# A nanobody against the transcriptional regulator ImmR

The target was the HTH-type transcriptional regulator ImmR from Bacteroidota.

Target sequence: METQALKELGRIIREKREEKGLTQIEVADKAELDRNYIGMVERGERNPSYLSLIKIAKGLNITVDQLIKP

Starting nanobody, numbered sequentially: QVQLVESGGGSVQAGGSLRLSCAASGTIERFGTVGWFRQAPGKEREGVAALFVEVGLTYYADSVKGRFTVSLDNAKNTVYLQMNSLKPEDTALYYCAARKILSLWIFRPENYTYWGQGTQVTVSA

Predicted complex (target, then binder):
């Protein structure tokens, strides 16, 4: 259940990154996060904080609200 | 280990107000999200409001926007749901729920790990 939620989060982030034509390294650099971090999140291997999610959204050149789903 | 206890439910007439409380047995700052859900008889449980604890950001279901406000009191380890301008369709059993795992889906009950027992809210026409 928790692992499934982290994988779903990672899938959504990967899809948005791919829509933008960005690499994981490009997103991490823009977000000012460790270069391996985006890959780990996309694979469901990390539970990011909300503040980290804000940084990821910045790296994707979107707002976090564009990721949030009701 | 973690216990959530709702209180503050009751009966009011349409147009009235109630404030629900969700007291946590552990530190509420350990949760990523606290959500309020409700379930009317014969209906599925639905999301009402959510609070991303770390940043204080709140989200509301369209049916309650402008009428309900969620807030946090860290000192009391308690999340509140202020419900104003209540309508008969707000009648339901209200639950608070919490999760530690970040999910972009704010109102999916299956993404919430900890649940209170519920407190009844009844709004008369």
């Amino acid at each position: 259940m928790e692992t499934q939620a982290l994988k779903e989060l990672g899938r959504i982030i990967r899809e948005k990154r791919e829509e933008k034509g960005l690499t994981q390294i490009e997103v991490a650099d823009k977000a000012e996060l460790d270069r391996n971090y985006i890959g780990m999140v996309e694979r469901g291997e990390r539970n990011p904080s909300y503040l980290s999610l804000i940084k990821i959204a910045k790296g994707l050149n979107i707002t976090v609200d564009q990721l949030i789903k009701p | 280990q973690v216990q959530l206890v709702e209180s503050g439910g009751g009966s009011v007439q349409a147009g009235g107000s109630l404030r629900l409380s969700c007291a946590a047995s552990g530190t509420i700052e350990r949760f990523g999200t606290v959500g309020w859900f409700r379930q009317a008889p014969g209906k599925e449980r639905e999301g009402v409001a959510a609070l991303f604890v770390e940043v204080g950001l709140t989200y509301y279901a369209d049916s309650v926007k402008g009428r309900f406000t969620v807030s946090l009191d860290n000192a009391k380890n308690t999340v509140y749901l202020q419900m104003n301008s209540l309508k008969p369709e707000d009648t339901a059993l209200y639950y608070c729920a919490a999760r530690k795992i970040l999910s972009l889906w704010i109102f999916r009950p299956e993404n919430y790990t900890y649940w209170g027992q519920g407190t009844q809210v009844t709004v008369s026409a």

All structures and binding effects here were predicted, and no binder was made or tested.

## The CDR3 and CDR2 contacts

The mutant Leu104→Lys, Trp105→Asp, Thr113→His showed a large loss in predicted affinity against the starting template. No reliable complex emerged. In CDR3, Leu104 had rested among the target's Leu9, Ile12, Leu53 and Leu67, Trp105 had hydrogen-bonded to its Glu8, and Thr113 had grazed its Glu2. Placing lysine among hydrocarbons and aspartate beside glutamate was probably costly.

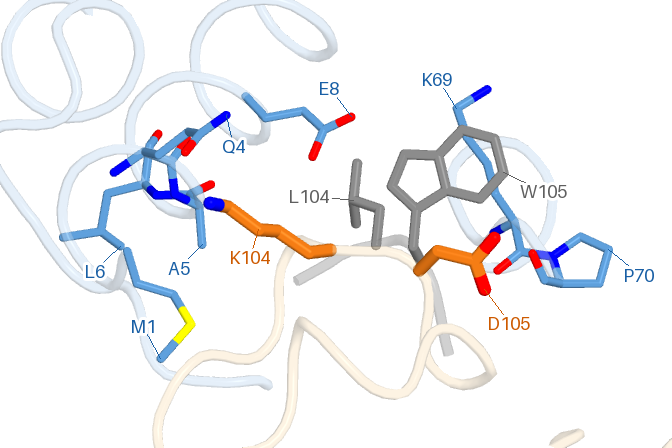
Leu104→Lys and Trp105→Asp on the template's pose near Ala5, Glu8 and Lys69, with old side chains gray, new ones orange and target residues blue. In every panel, a dashed line is a polar contact in that particular model; the text counts only contacts that most of the models share.

With Glu54→Thr, Leu102→Asn and Glu110→Leu, the target was predicted to be held more weakly. The pose became uncertain. Glu54, in CDR2, had hydrogen-bonded to the target backbone at Tyr50 and Leu51, which threonine might not reach. Polar asparagine seemed ill suited to Leu102's place against the target's Leu9, Pro48 and Leu53. Glu110 had only brushed the target's Met1.

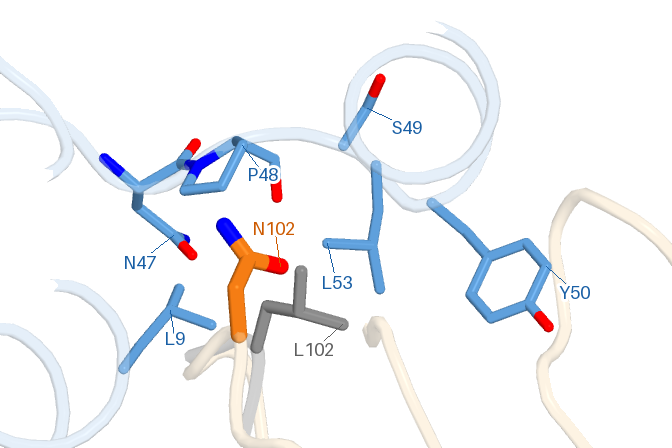
Leu102→Asn on the template's pose, beside the target's Leu9, Pro48 and Leu53.

In the Ile101→Val, Leu102→Ile, Leu104→Ala mutant, predicted recognition was poorer. Ile101 had lain against the target's Glu2, Leu6 and Asn47. Trimming two hydrophobic side chains and moving the branch of another may have spoiled the fit, but no dependable pose showed how.

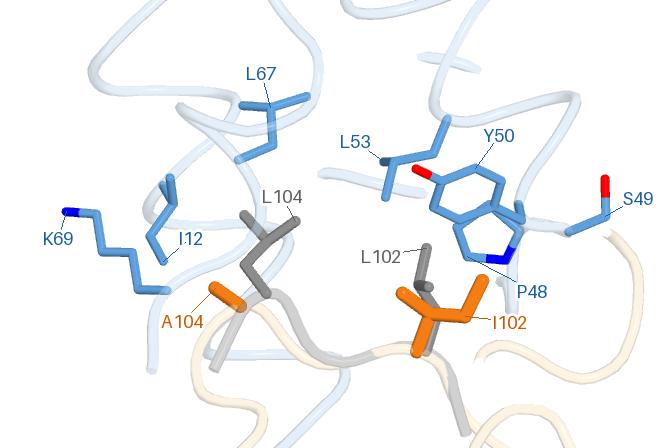
Leu102→Ile and Leu104→Ala near the target's Ile12, Pro48 and Leu53.

The pair Trp105→Tyr and Ile106→Val produced essentially no change in computed affinity and was not retained. Tyrosine gave up the hydrogen bond to the target's Glu8, but kept touching Lys69 and added Ile12. Valine, like isoleucine, met the target's Ile68 and Pro70 and formed a backbone hydrogen bond with Lys69.

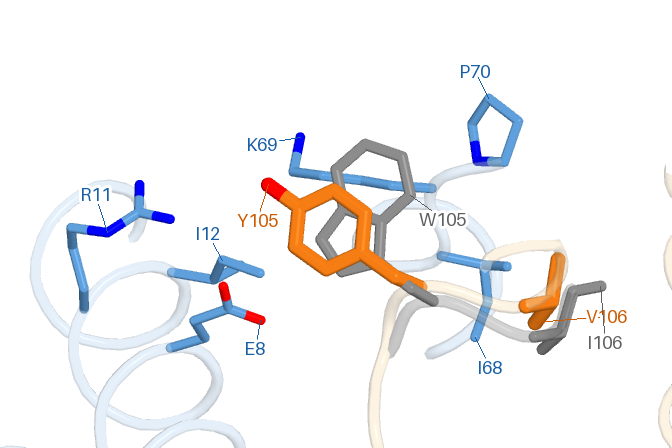
Trp105→Tyr and Ile106→Val with the target's Glu8, Ile12, Lys69 and Pro70.

After Phe52→Lys and Glu54→His, the modelled hold on the target was far weaker. No credible pose remained. Phe52 had packed against the target's Tyr50, and lysine offered no ring to replace it. Histidine was probably a poor substitute for a carboxylate accepting hydrogen bonds from the target backbone.

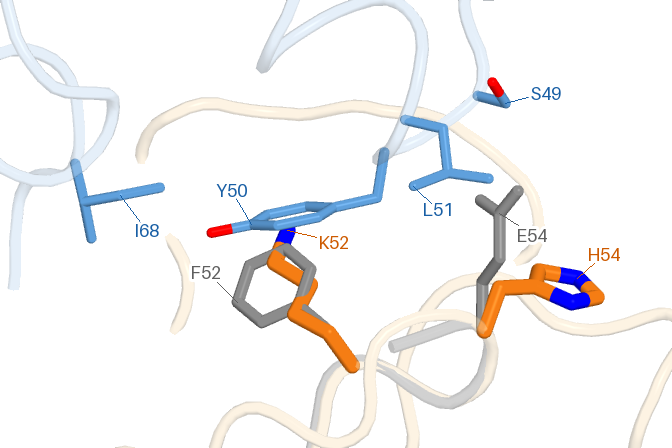
Phe52→Lys and Glu54→His on the template's pose, by the target's Tyr50 and Leu51.

## CDR3 along the target's helices

In the Lys100→Arg, Leu104→Ala mutant, predicted recognition was better, and it became the template. Arg100 preserved the backbone hydrogen bond to the target's Asn47. Ala104 kept the target's Leu9 and the backbone bond with Lys69, but lost Ile12, Leu53 and Leu67. These contacts did not explain the gain, though the large leucine was evidently dispensable.

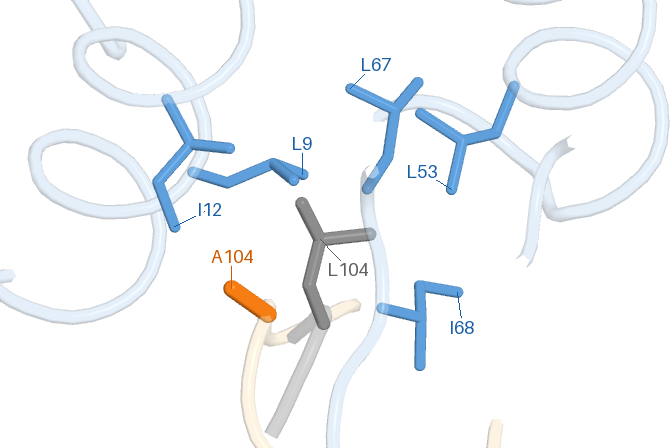
Leu104→Ala facing the target's Leu9, Ile12, Leu53 and Leu67.

Ile101→Val with Leu102→Met brought a gain in predicted affinity, and both entered the template. Valine touched the target's Glu2, Leu6 and Asn47, where isoleucine had by then met only Asn47. Methionine retained leucine's contacts and reached the target's Ser49, Tyr50 and Ile68 as well. Its flexible, unbranched chain plausibly followed this surface more closely.

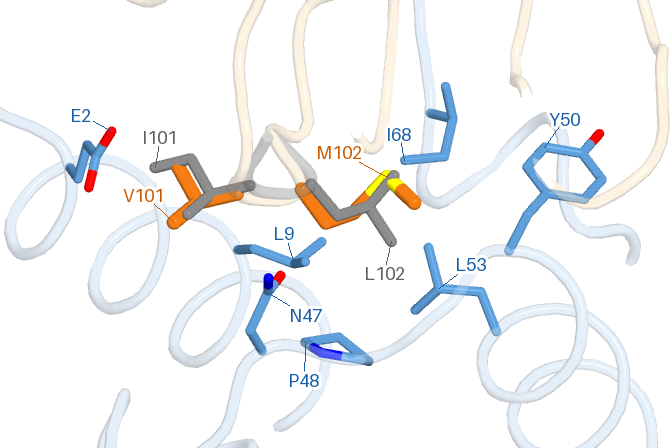
Leu102→Met and Ile101→Val among the target's Glu2, Leu9, Pro48, Tyr50 and Ile68.

## Around the target's Tyr50 and Ala5

With Leu57→Ala, the target was expected to be held much more weakly. This CDR2 residue still touched the target's Tyr50, but a methyl group presumably covered less of the ring. Farther away, the binder's Trp105 lost its hydrogen bond to the target's Glu8.

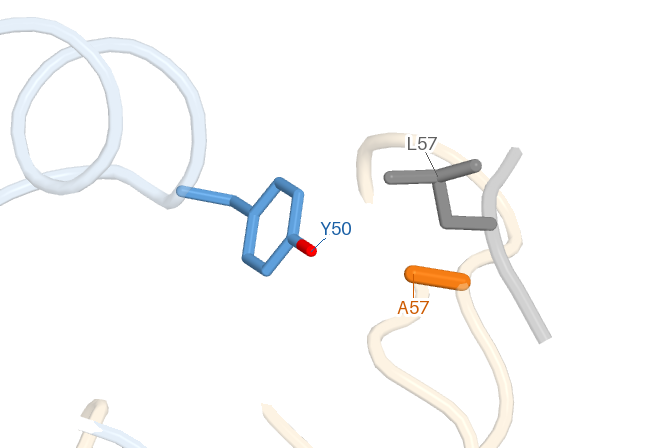
Leu57→Ala next to the target's Tyr50.

In the Ser103→Ala mutant, computed recognition was far poorer. Serine had only skimmed the target's Ala5 and Ile68, whereas alanine packed against Ala5 and Leu9. However, the binder's Glu54 and Val55 lost their packing on the target's Leu51, and its Tyr59 lost a hydrogen bond to Tyr50. A closer local fit may have come at CDR2's expense.

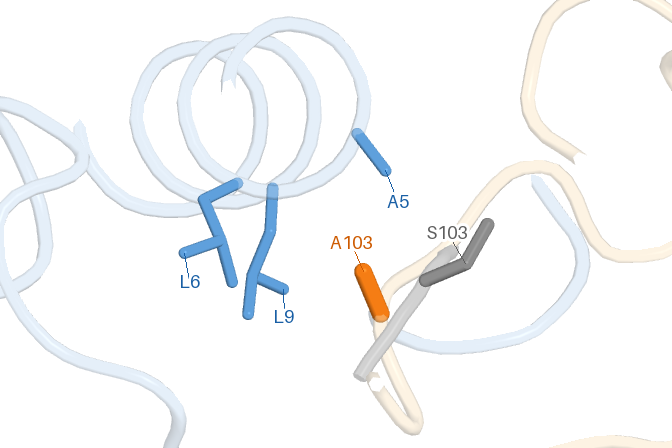
Ser103→Ala near the target's Ala5, Leu6 and Leu9.

The mutant Val55→Ile, Ala104→Gly registered a large loss in predicted affinity. Its placement was unresolved. Val55 had contacted the target's Tyr50 and Leu51, where isoleucine added bulk. Glycine removed the methyl group that had met the target's Leu9 and may have loosened CDR3.

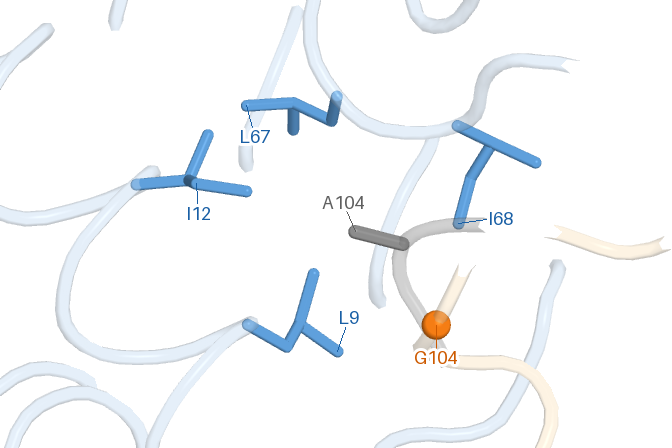
Ala104→Gly on the template's pose, near the target's Leu9, Ile12 and Leu67.

With Phe52→Lys and Glu54→Asp, the predicted grip on the target was much weaker. Again no convincing complex formed. Aspartate kept the charge but might have fallen short of the target backbone at Tyr50. Because the aromatic Phe52 was also gone, the need for glutamate's length remained unproven.

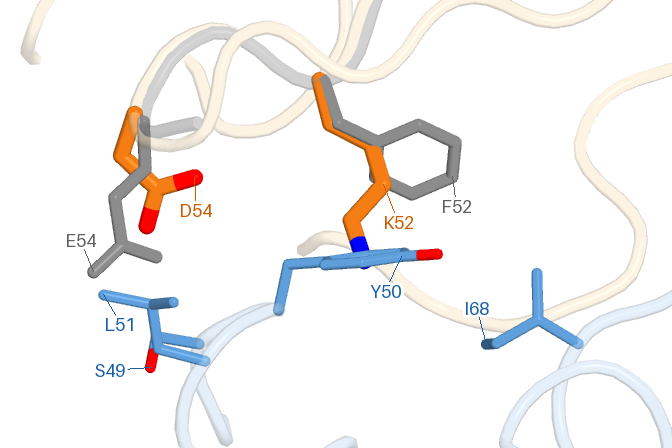
Glu54→Asp and Phe52→Lys on the template's pose, beside the target's Tyr50 and Leu51.

## The Asn47–Pro48 loop and its neighbours

In the Gly32→Ile mutant, predicted recognition was better, and the mutation joined the template. This CDR1 glycine had made no steady contact, while isoleucine lightly touched the target's Asn47 and Pro48. The binder's Glu54 also regained its hydrogen bond to the target backbone at Leu51. So light a touch suggested an indirect benefit, perhaps from steadier binder loops.

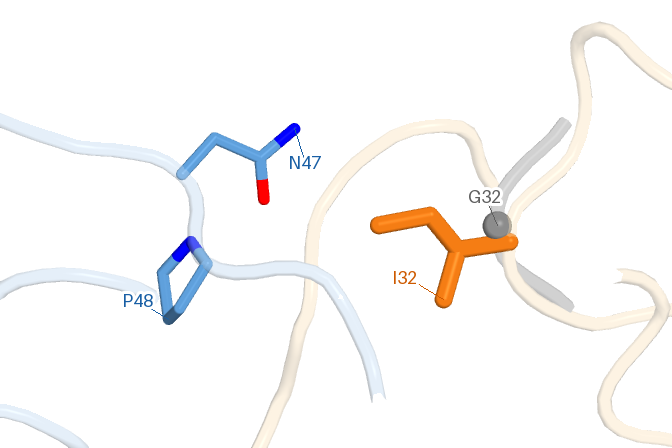
Gly32→Ile near the target's Asn47 and Pro48.

Met102→Leu with Phe107→Tyr gave a loss in computed affinity. Tyrosine rested on the target's Pro70 as phenylalanine had. Leucine, however, no longer reached the target's Ser49 and Tyr50, and the bond from the binder's Glu54 to the target's Leu51 disappeared. The contacts thus pointed toward position 102.

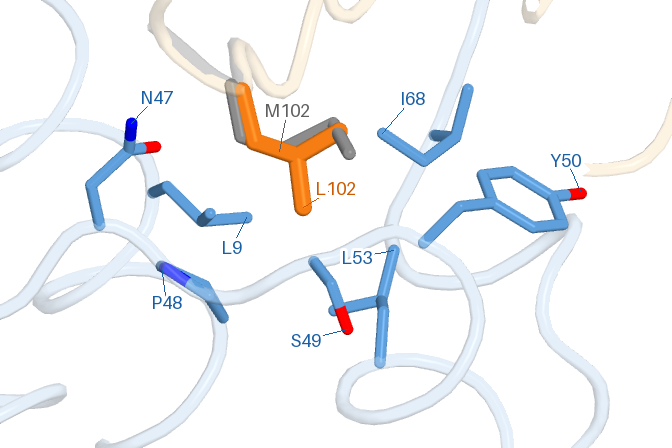
Met102→Leu with the target's Pro48, Ser49, Tyr50 and Leu53.

Given Phe52→Lys, Leu57→Ile and Trp105→Glu, the nanobody was predicted to hold the target far more weakly. No trustworthy pose was found. Phe52 and Leu57 had both lain against the target's Tyr50, and Phe52 against Ile68 too. Besides disturbing that packing, the mutant put an acid where tryptophan had bonded to the target's Glu8, probably causing repulsion.

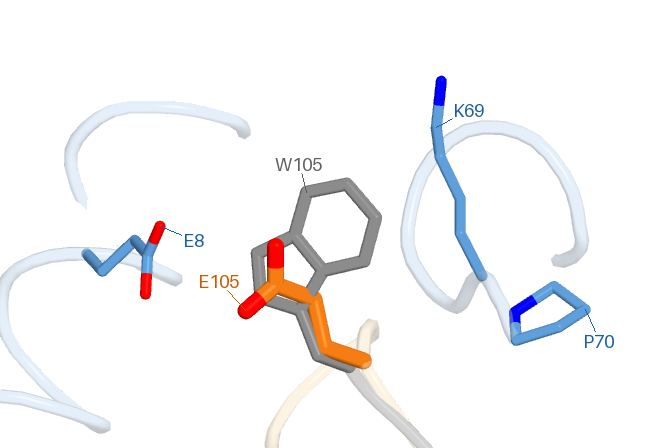
Trp105→Glu on the template's pose, near the target's Glu8, Lys69 and Pro70.

In the Ile32→Thr, Leu57→Phe mutant, modelled recognition was poorer. Threonine lost isoleucine's light contact with the target's Asn47 and Pro48, while phenylalanine took leucine's place on the target's Tyr50. The gain from Ile32 may have been undone, although the mutations were not separated.

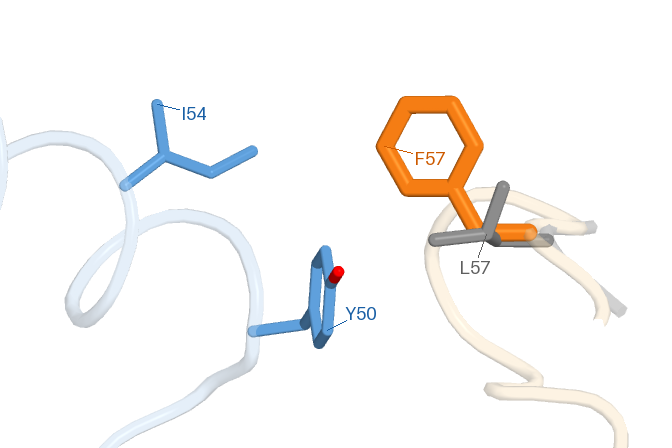
Leu57→Phe beside the target's Tyr50 and Ile54.

## The target's C-terminal segment

Ala104→Gly alone caused a large loss in predicted affinity. The complex could no longer be placed with confidence. In this template, alanine's only steady contact had been the backbone hydrogen bond with the target's Lys69. Glycine could in principle make that bond too, so the likely cost was greater backbone freedom.

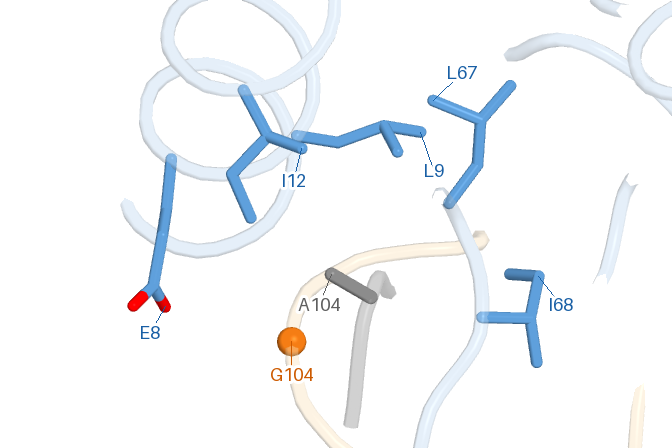
Ala104→Gly on the template's pose, near the target's Ile12, Leu67 and Ile68.

With Met102→Leu and Ile106→Val, the expected hold on the target was far weaker. Leucine again gave up the target's Ser49 and Tyr50, and the binder's Glu54 again lost its bond to Leu51. Valine kept the target's Lys69 and Pro70 but missed Ile68. This mutation had been tolerated earlier, but here both shortened side chains withdrew from the target, perhaps compounding the loss.

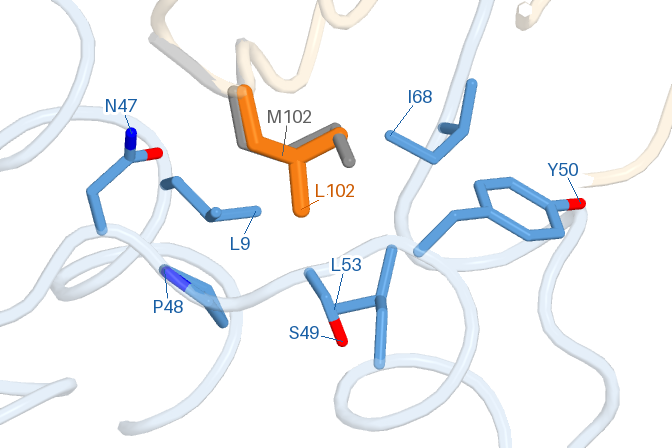
Met102→Leu among the target's Leu9, Ser49, Tyr50 and Ile68.

In the Trp105→Tyr mutant, predicted recognition was intact, and the template stayed unchanged. Tyrosine packed against the target's Glu8 instead of hydrogen-bonding to it, and still lay against Lys69. An aromatic ring therefore seemed sufficient, even without that bond.

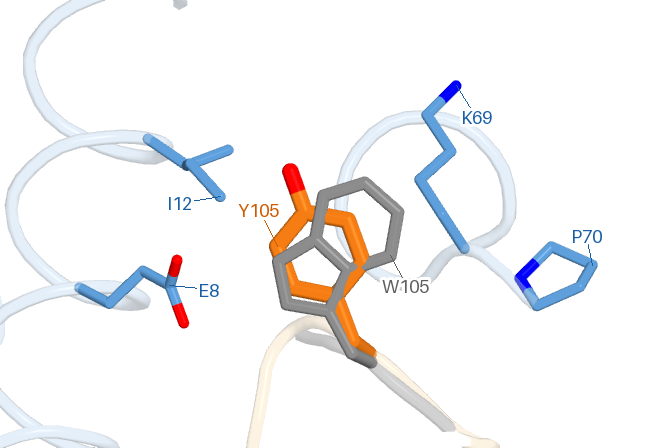
Trp105→Tyr with the target's Glu8, Ile12 and Lys69.

The mutant Leu57→Phe, Ser103→Ala, Ala104→Phe showed a gain in predicted affinity and became the template. Phe104 kept the backbone bond with the target's Lys69 and added packing against Ile12, Leu67, Ile68 and Lys69. Phe57 stayed on the target's Tyr50, Ala103 grazed its Ala5 and Leu9, and Trp105 lost the bond to its Glu8. Since the mutations at 57 and 103 had each appeared in poorer mutants, the new hydrophobic contact at 104 was the likeliest cause, though it was never isolated.

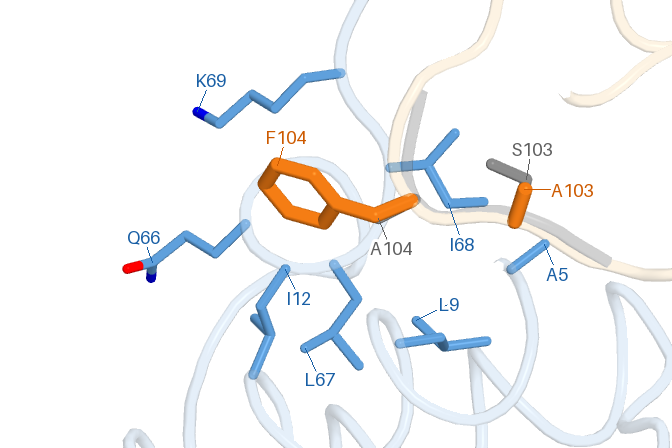
Ala104→Phe and Ser103→Ala near the target's Ala5, Leu9, Ile12 and Leu67.

## The interface as a whole

That mutant was the best overall, with a confidently modelled interface and far better predicted binding than the start. It carried Gly32→Ile, Leu57→Phe, Lys100→Arg, Ile101→Val, Leu102→Met, Ser103→Ala and Leu104→Phe.

Final sequence: QVQLVESGGGSVQAGGSLRLSCAASGTIERFITVGWFRQAPGKEREGVAALFVEVGFTYYADSVKGRFTVSLDNAKNTVYLQMNSLKPEDTALYYCAARRVMAFWIFRPENYTYWGQGTQVTVSA

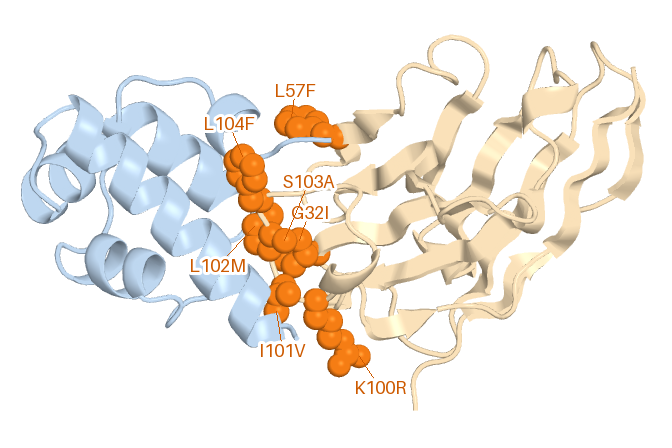
The whole final complex, with the target pale blue, the binder pale orange and the side chains that differ from the start as orange spheres.

The predictions favored a largely hydrophobic CDR3, anchored by backbone hydrogen bonds from positions 100 and 102 to the target's Asn47, and from 104 and 106 to its Lys69. They preferred flexible methionine at 102, accepted leucine, alanine or phenylalanine at 104, and allowed either tryptophan or tyrosine at 105. Ile106 and Phe107 covered the target's Pro70, and Arg108 formed a salt bridge with its Glu8.

In CDR2, the favored designs surrounded the target's Tyr50 with Phe52, Val55 and a large hydrophobic residue at 57, while Glu54 bonded to the target backbone. In CDR1, isoleucine was preferred to glycine at 32.

The predictions argued against glycine at 104, alanine at 57 and Ser103→Ala on its own. Lysine at 52 or 104, an acid at 105, asparagine at 102 and replacements for Glu54 also appeared best avoided, although these were seen only alongside other mutations.